# Side-chain replacements in an antibody Fv against a bacterial HPr family phosphocarrier protein

Target, a bacterial HPr family phosphocarrier protein: MREITYVLKAPMGLHGRPAGLLAGAAGKYKCAIEVGSPAKMVNAKRVIGVMALTLKQGNEVTMTFDGDDEEAAAAFFADFLEKNV

Starting antibody Fv: VH: QVQLVQSGAELKKPGSSVKVSCKASGYTLTDSFMNWVKQAPGQGLEWIGRIRPSDDKTHYNQDFKDKATLTVDKSTNTAYMELSSLRSEDTAVYYCARKLLNSLADWGQGTLVTVSS VL: DIQMTQSPSTLSASVGDRVTITCKASENVFHLLSWYQQKPGKAPKLLIYGASNLQTGVPSRFSGSGSGTDFTLTISSLQPDDFATYYCGQLYSRPITFGQGTKVEVK

Computed backbone of the complex, before any changes:
Amino acid sequence: MREITYVLKAPMGLHGRPAGLLAGAAGKYKCAIEVGSPAKMVNAKRVIGVMALTLKQGNEVTMTFDGDDEEAAAAFFADFLEKNV
Amino acid sequence: QVQLVQSGAELKKPGSSVKVSCKASGYTLTDSFMNWVKQAPGQGLEWIGRIRPSDDKTHYNQDFKDKATLTVDKSTNTAYMELSSLRSEDTAVYYCARKLLNSLADWGQGTLVTVSS
Amino acid sequence: DIQMTQSPSTLSASVGDRVTITCKASENVFHLLSWYQQKPGKAPKLLIYGASNLQTGVPSRFSGSGSGTDFTLTISSLQPDDFATYYCGQLYSRPITFGQGTKVEVK
């Protein structure tokens, strides 16, 4: 199981296009992927759930990866979070 | 200011159990993952496990899955670790530690558990 | 499990010395590496997170560098308060693992 935590830099946090991009990319992997905060983690492959997290600039965002392709997914999202949120 | 205050030192006999408390202040327990770490005398740091207080989800180091049980009491903002079937090799200082980002940012003062006959 | 290996295990130094401690991960941990200081009878204290970010309240003589598998903690000018044991740790892959420690002691 892999886990990454990042501080949201985007002024509007994790919503709209970034949430859609995250969910779309997560859907390409076989492993279970969660995203959220310690208070609430959701299925990263479901865009509606991701948008409902209401994470804002300066909040921590955590992603977890559990399954056969977890290493590839974690590597992709480590780069994705730095560039897109 | 975040503070983690642990319960006091324990002297236990082999075969007994112990429950160590870790009271958090300066933040709400559900805002972070709580970790537990063992340090045997003169040794390094060994991760025991962690709990997500919001839903009580736990993850254990395989070496501790039959030894440690992690719980939380949200009403008192307190995390607990119970060690069962104590043996001499369980003699150590035990720390609670709050995860922030990808690090253990805040540590309790430690609880010495001594197991001797 | 990701093994974390520190070098050296023990280091003798004088006040004013530049001290360098290395940490090697058995697998890529990206920048997800932290450094801790521990004095006898005390809890570990976070110094560096994310390989290179200084924790609030930590003196600027401490710095961290590296990514992937090779990481360095540097103390630019050792002070009397810096004689302690230092650990690296990774929270990227479970189980969380720490280096075996580097004791920095007076020469």

The site centred on the target's first strand, R2 to V7, with M1 just before it. Around it lay strand residues E34, M41 and E60, the loop at P38 and A39, and a helix bearing E71, A74 and A75. Numbering runs sequentially along each chain, without an antibody scheme.

All structures and outcomes here were computed by a model, and none was measured in an experiment.

## Heavy-chain N102→L

N102, in CDR-H3, lay against target T5 and hydrogen-bonded to its backbone. With leucine, the design was predicted to bind worse than the start and was dropped. Leucine still touched T5, and heavy-chain H59 met target M1, but the hydrogen bond was gone. A hydrocarbon side chain cannot pair with a backbone as an amide does, which probably explained the loss.

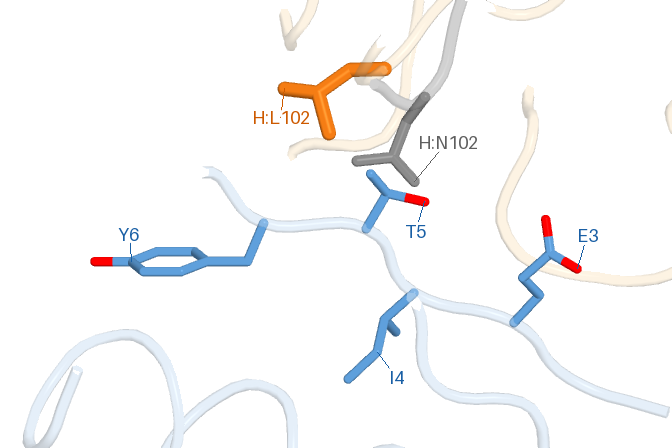
Heavy-chain N102→L beside target E3, I4, T5 and Y6, with the old side chain gray, the new one orange and target residues blue. Here and below, any dashes link polar atoms that lie close in one sampled model; the description keeps to bonds found in a majority of the models.

## Heavy-chain L101→Q

L101 rested against target V7 and E60, and its backbone hydrogen-bonded to E60. Glutamine made binding far less likely, by the model, so the starting design stood. The complex could not be placed with confidence, leaving the new contacts unknown. A polar amide may have been a poor partner for the nonpolar V7.

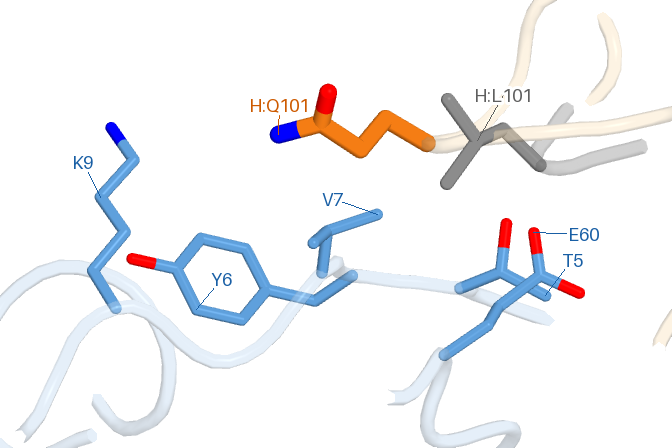
Heavy-chain L101→Q with target T5, V7, K9 and E60.

## Light-chain R94→I

R94, in CDR-L3, touched target M1 and shared a backbone hydrogen bond with it. The isoleucine design was predicted to bind better and became the best design so far. Those contacts persisted, and heavy-chain H59 also settled against M1. An uncharged side chain plausibly suited the greasy methionine and the positive amino terminus better than arginine had.

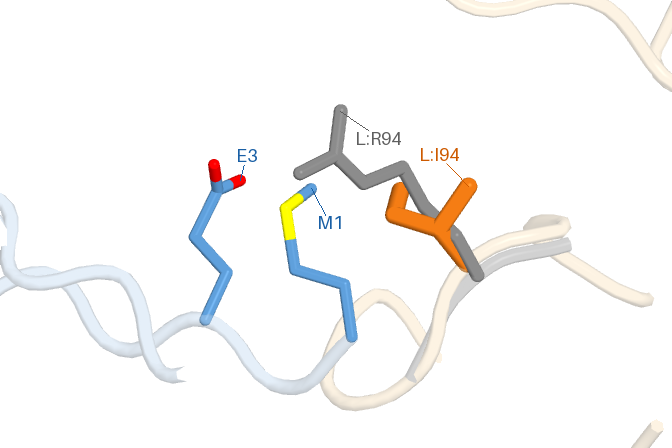
Light-chain R94→I near target M1 and E3.

## Heavy-chain R50→H

R50, in CDR-H2, formed a salt bridge with target E3. With histidine, predicted binding was far worse than for the best design so far, and arginine stayed. H50 made no lasting contact, heavy-chain K99 lost its hydrogen bond to target T5, and contacts with target V7 and A39 lapsed, though others appeared at T5 and A78. Shorter and mostly neutral, histidine probably could neither reach E3 nor balance its charge.

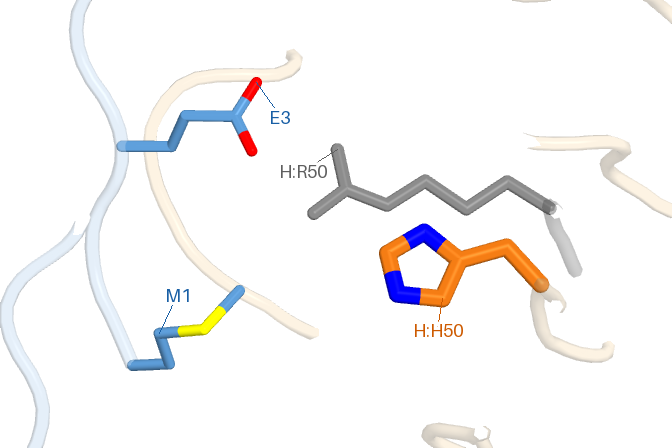
Heavy-chain R50→H with target M1 and E3.

## Light-chain Y92→F

Y92 lay across target R2, I4 and A74, while its backbone paired with that of E3. Phenylalanine was predicted to bind about equally well and was not adopted. It reproduced these contacts, although heavy-chain L101 slipped off target V7. The tyrosine hydroxyl therefore seemed dispensable.

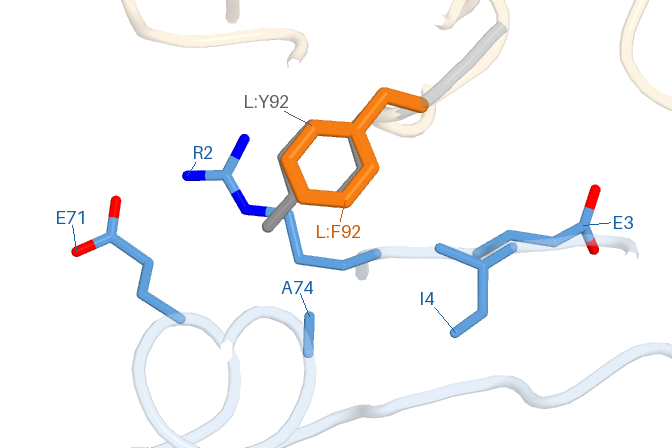
Light-chain Y92→F among target R2, E3, I4, E71 and A74.

## Heavy-chain T30→S

In the best design so far, the backbone of T30, in CDR-H1, hydrogen-bonded to that of target A39. Serine left predicted binding essentially unchanged, and threonine remained. S30 only grazed target P38 and A39, suggesting that the hydrogen bond had contributed little.

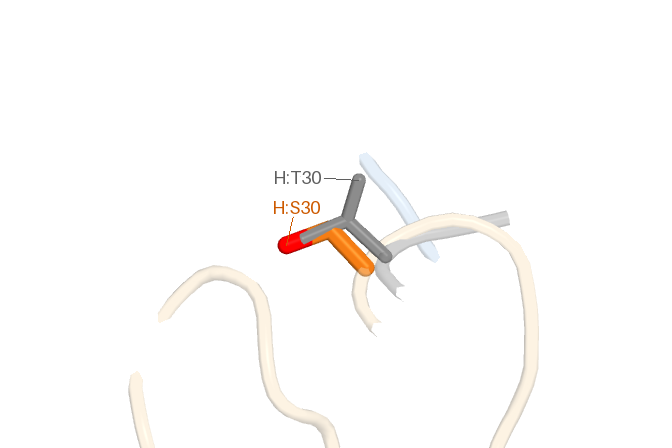
Heavy-chain T30→S, with no target residue near enough to draw.

## Heavy-chain R50→A

Alanine replaced the arginine that paired with target E3. By the model, this design was far less likely to bind, and it was discarded. A50 had no stable hold on the target, heavy-chain K99 again lost its bond to target T5, and light-chain S93 left target R2. Together with the histidine result, this suggested that the salt bridge both anchored E3 and steadied the neighbouring contacts.

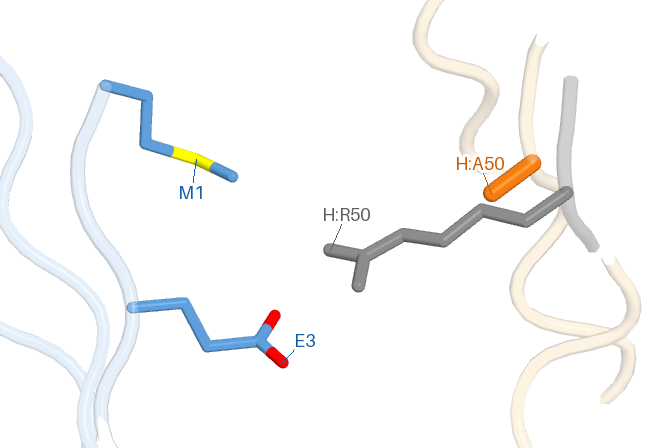
Heavy-chain R50→A beside target M1 and E3.

## Light-chain E27→Y

E27, in CDR-L1, made a salt bridge with target R2 but also sat near the negative target E71. The tyrosine design was about as likely to bind, by the model, and was not kept. Y27 leaned on E71 and hydrogen-bonded to it. The new contact and the relief of repulsion may have just offset the lost salt bridge.

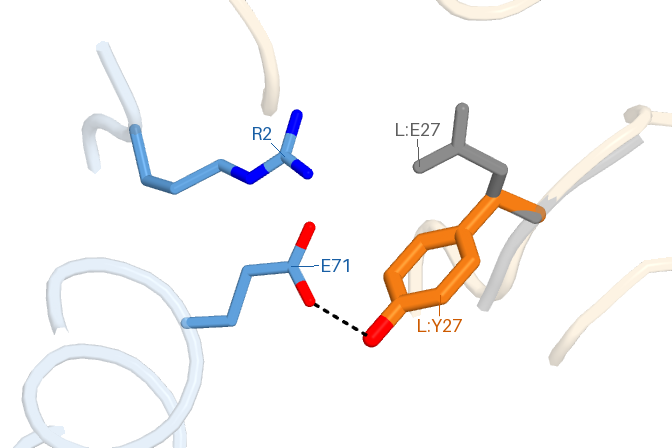
Light-chain E27→Y with target R2 and E71.

## Light-chain Y92→Q

Glutamine replaced the ring that covered target R2, I4 and A74. The design was predicted to bind worse, so tyrosine stayed. Q92 kept the backbone bond to target E3 and hydrogen-bonded to R2, but the ring's packing vanished, as did that of light-chain S93 on R2. Since phenylalanine had been tolerated, a broad aromatic surface appeared to be what mattered here.

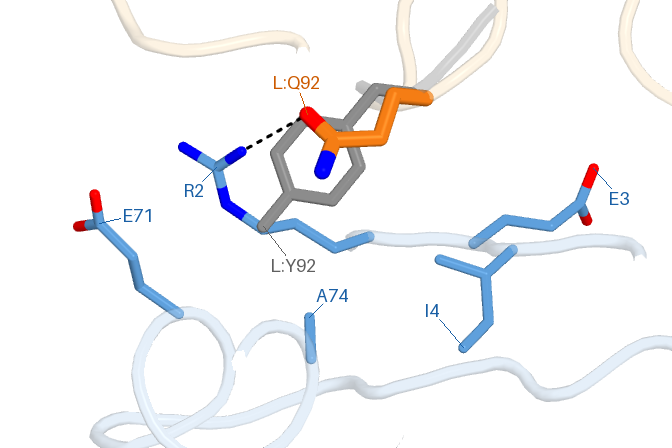
Light-chain Y92→Q among target R2, E3, I4, E71 and A74.

## Heavy-chain S32→D

S32 made only glancing contact with target P38. Aspartate lowered the modelled likelihood of binding and was set aside. It placed a negative charge near target E60, and the backbone hydrogen bonds from heavy-chain L101 to E60 and heavy-chain T30 to target A39 disappeared. Repulsion between the carboxylates was the likely cause.

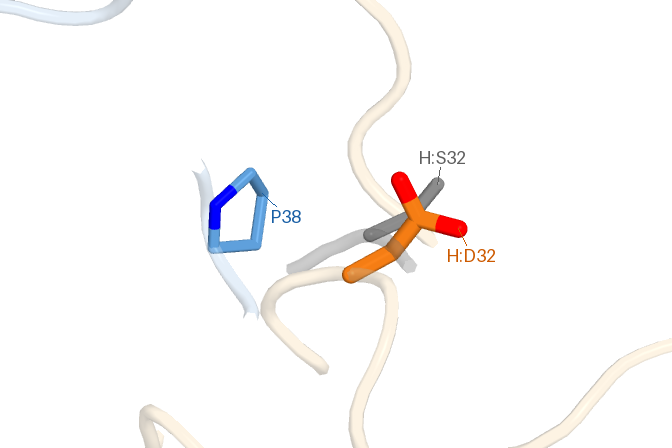
Heavy-chain S32→D beside target P38.

## Light-chain I94→H

I94, carried forward from earlier, held target M1 through packing and a backbone hydrogen bond. With histidine the Fv was predicted to bind better, giving a new best design so far. H94 held M1 in the same ways, while heavy-chain F33 gained contact with target E3 and T62. The flat, largely uncharged ring may have let the Fv settle more snugly, but its own contacts did not explain the gain.

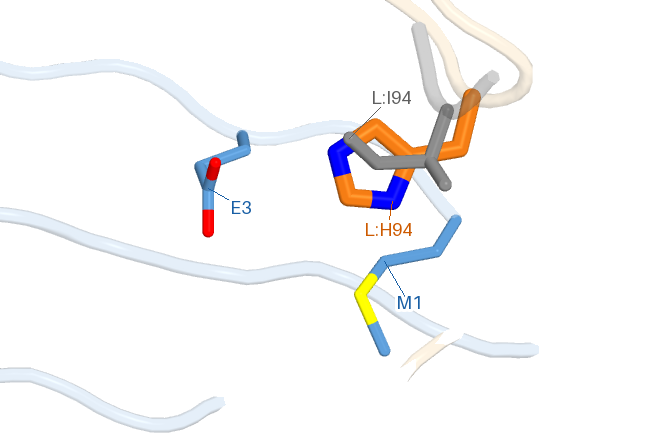
Light-chain I94→H near target M1 and E3.

## Heavy-chain S103→A

S103, in CDR-H3, had no persistent contact with the target. Alanine made no appreciable difference to predicted binding and was not retained. It too stayed clear of the target, so the hydroxyl probably had little role in recognition.

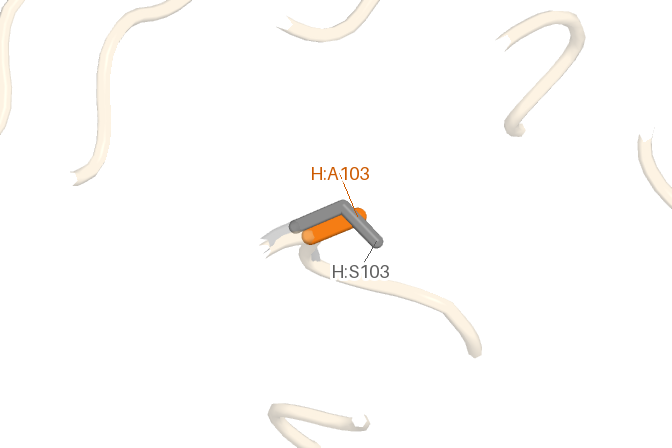
Heavy-chain S103→A, with no target residue within drawing range.

## Light-chain L32→E

In the best design so far, L32 only brushed target I4. The glutamate design was predicted to bind about as well, and leucine remained. E32 pressed against I4 and hydrogen-bonded to the backbone of target T5. Packing was lost elsewhere, on target R2, E3 and T5, so gains and losses may have cancelled.

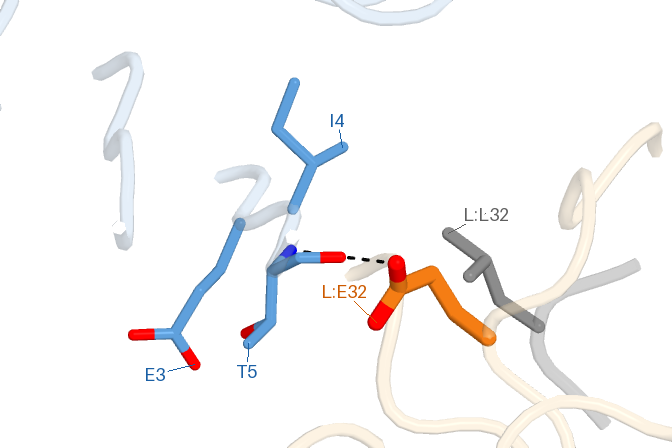
Light-chain L32→E alongside target E3, I4 and T5.

## Heavy-chain S54→A

S54, in CDR-H2, hydrogen-bonded to the backbone of target P38 and touched A39. The alanine design was more likely to bind, by the model, and became the best design so far. A54 stayed against A39 without the hydrogen bond, and heavy-chain F33 reached target M41. A hydroxyl must shed water to bond at an interface, so a plain methyl group may have been the cheaper fit for this nonpolar stretch of loop.

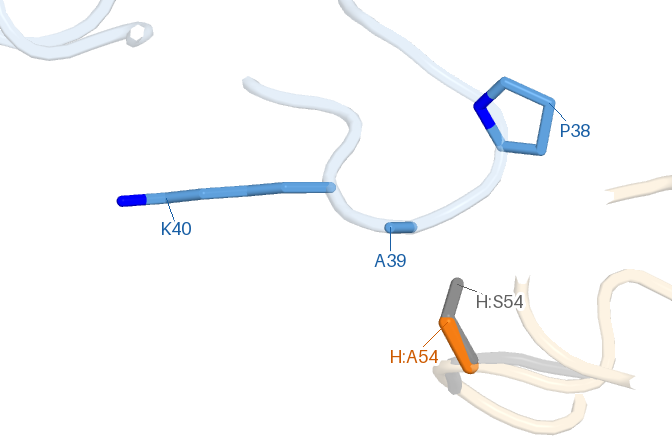
Heavy-chain S54→A beside target P38, A39 and K40.

## Heavy-chain K99→N

K99, in CDR-H3, formed a salt bridge with target E3 and a hydrogen bond with T5. Asparagine was predicted to bind worse, and lysine was kept. N99 scarcely reached E3, and heavy-chain F33 came away from target E3 and M41. Heavy-chain N102 gained a bond to T5 and light-chain F30 met target A78, but these apparently could not make up for a long, positive side chain.

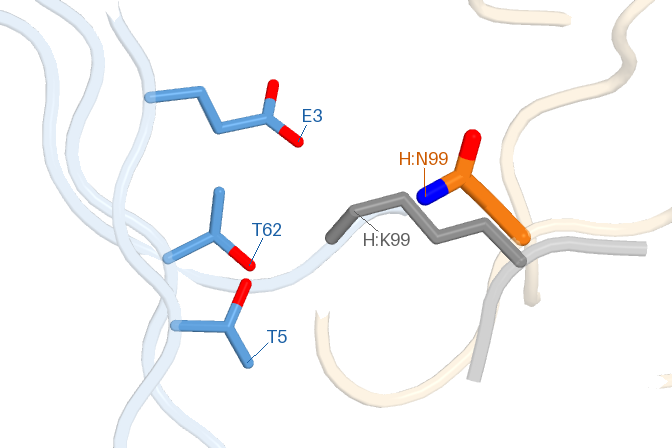
Heavy-chain K99→N with target E3, T5 and T62.

## Light-chain S93→Y

S93 rested against target R2. Tyrosine left the modelled likelihood of binding about level and was not carried forward. Y93 covered target M1 as well as R2, and light-chain Y92 gained a hydrogen bond to R2. Why the extra contacts brought no benefit was unclear.

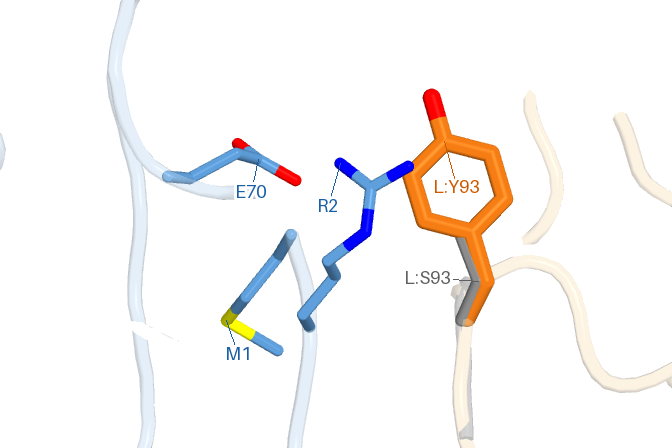
Light-chain S93→Y near target M1, R2 and E70.

## Light-chain L33→F

L33, in CDR-L1, made no sustained contact with the target. Predicted binding was much the same with phenylalanine, so leucine stayed. F33 did not engage the target either, and the Fv presumably absorbed its extra bulk.

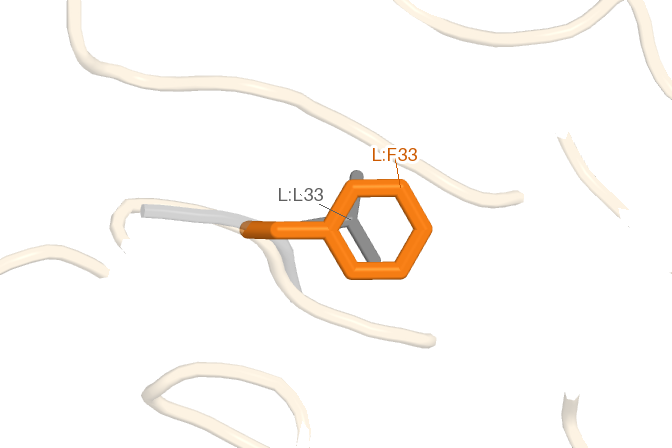
Light-chain L33→F, with no target residue close enough to show.

## Light-chain R94→H / heavy-chain S54→A

The best design overall carried light-chain R94→H / heavy-chain S54→A, the former reached by way of isoleucine. It was predicted to bind far better than the start, with a confidently modelled interface.

Final design: VH: QVQLVQSGAELKKPGSSVKVSCKASGYTLTDSFMNWVKQAPGQGLEWIGRIRPADDKTHYNQDFKDKATLTVDKSTNTAYMELSSLRSEDTAVYYCARKLLNSLADWGQGTLVTVSS VL: DIQMTQSPSTLSASVGDRVTITCKASENVFHLLSWYQQKPGKAPKLLIYGASNLQTGVPSRFSGSGSGTDFTLTISSLQPDDFATYYCGQLYSHPITFGQGTKVEVK

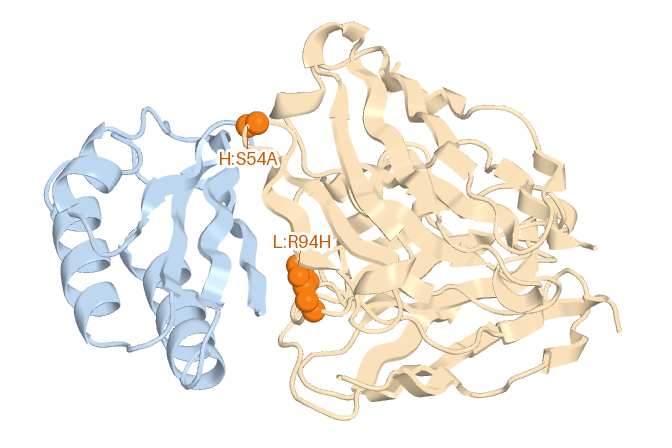
The whole final complex, with the target pale blue, the Fv pale orange and the side chains from light-chain R94→H / heavy-chain S54→A as orange spheres.

## What the target asked of a binder

The predictions favored long, positive side chains at heavy-chain 50 and 99, converging on target E3. Further along that strand, they preferred nonpolar leucine at heavy-chain 101, near V7 and E60, and a hydrogen-bonding amide at heavy-chain 102 for the T5 backbone. An aromatic ring at light-chain 92 suited target R2, I4 and A74. Heavy-chain R52 and K57 also paired with target E34, although no replacement tested them.

Beside target M1, the model favored a largely uncharged residue at light-chain 94, histidine above isoleucine. Against target P38 and A39, it preferred small, nonpolar alanine to serine at heavy-chain 54.

The predictions argued against removing the positive partners of E3, putting glutamine at heavy-chain 101 or light-chain 92, and placing an acid at heavy-chain 32, near target E60. New contacts from light-chain 27, 32 and 93 were tolerated but brought no clear predicted gain.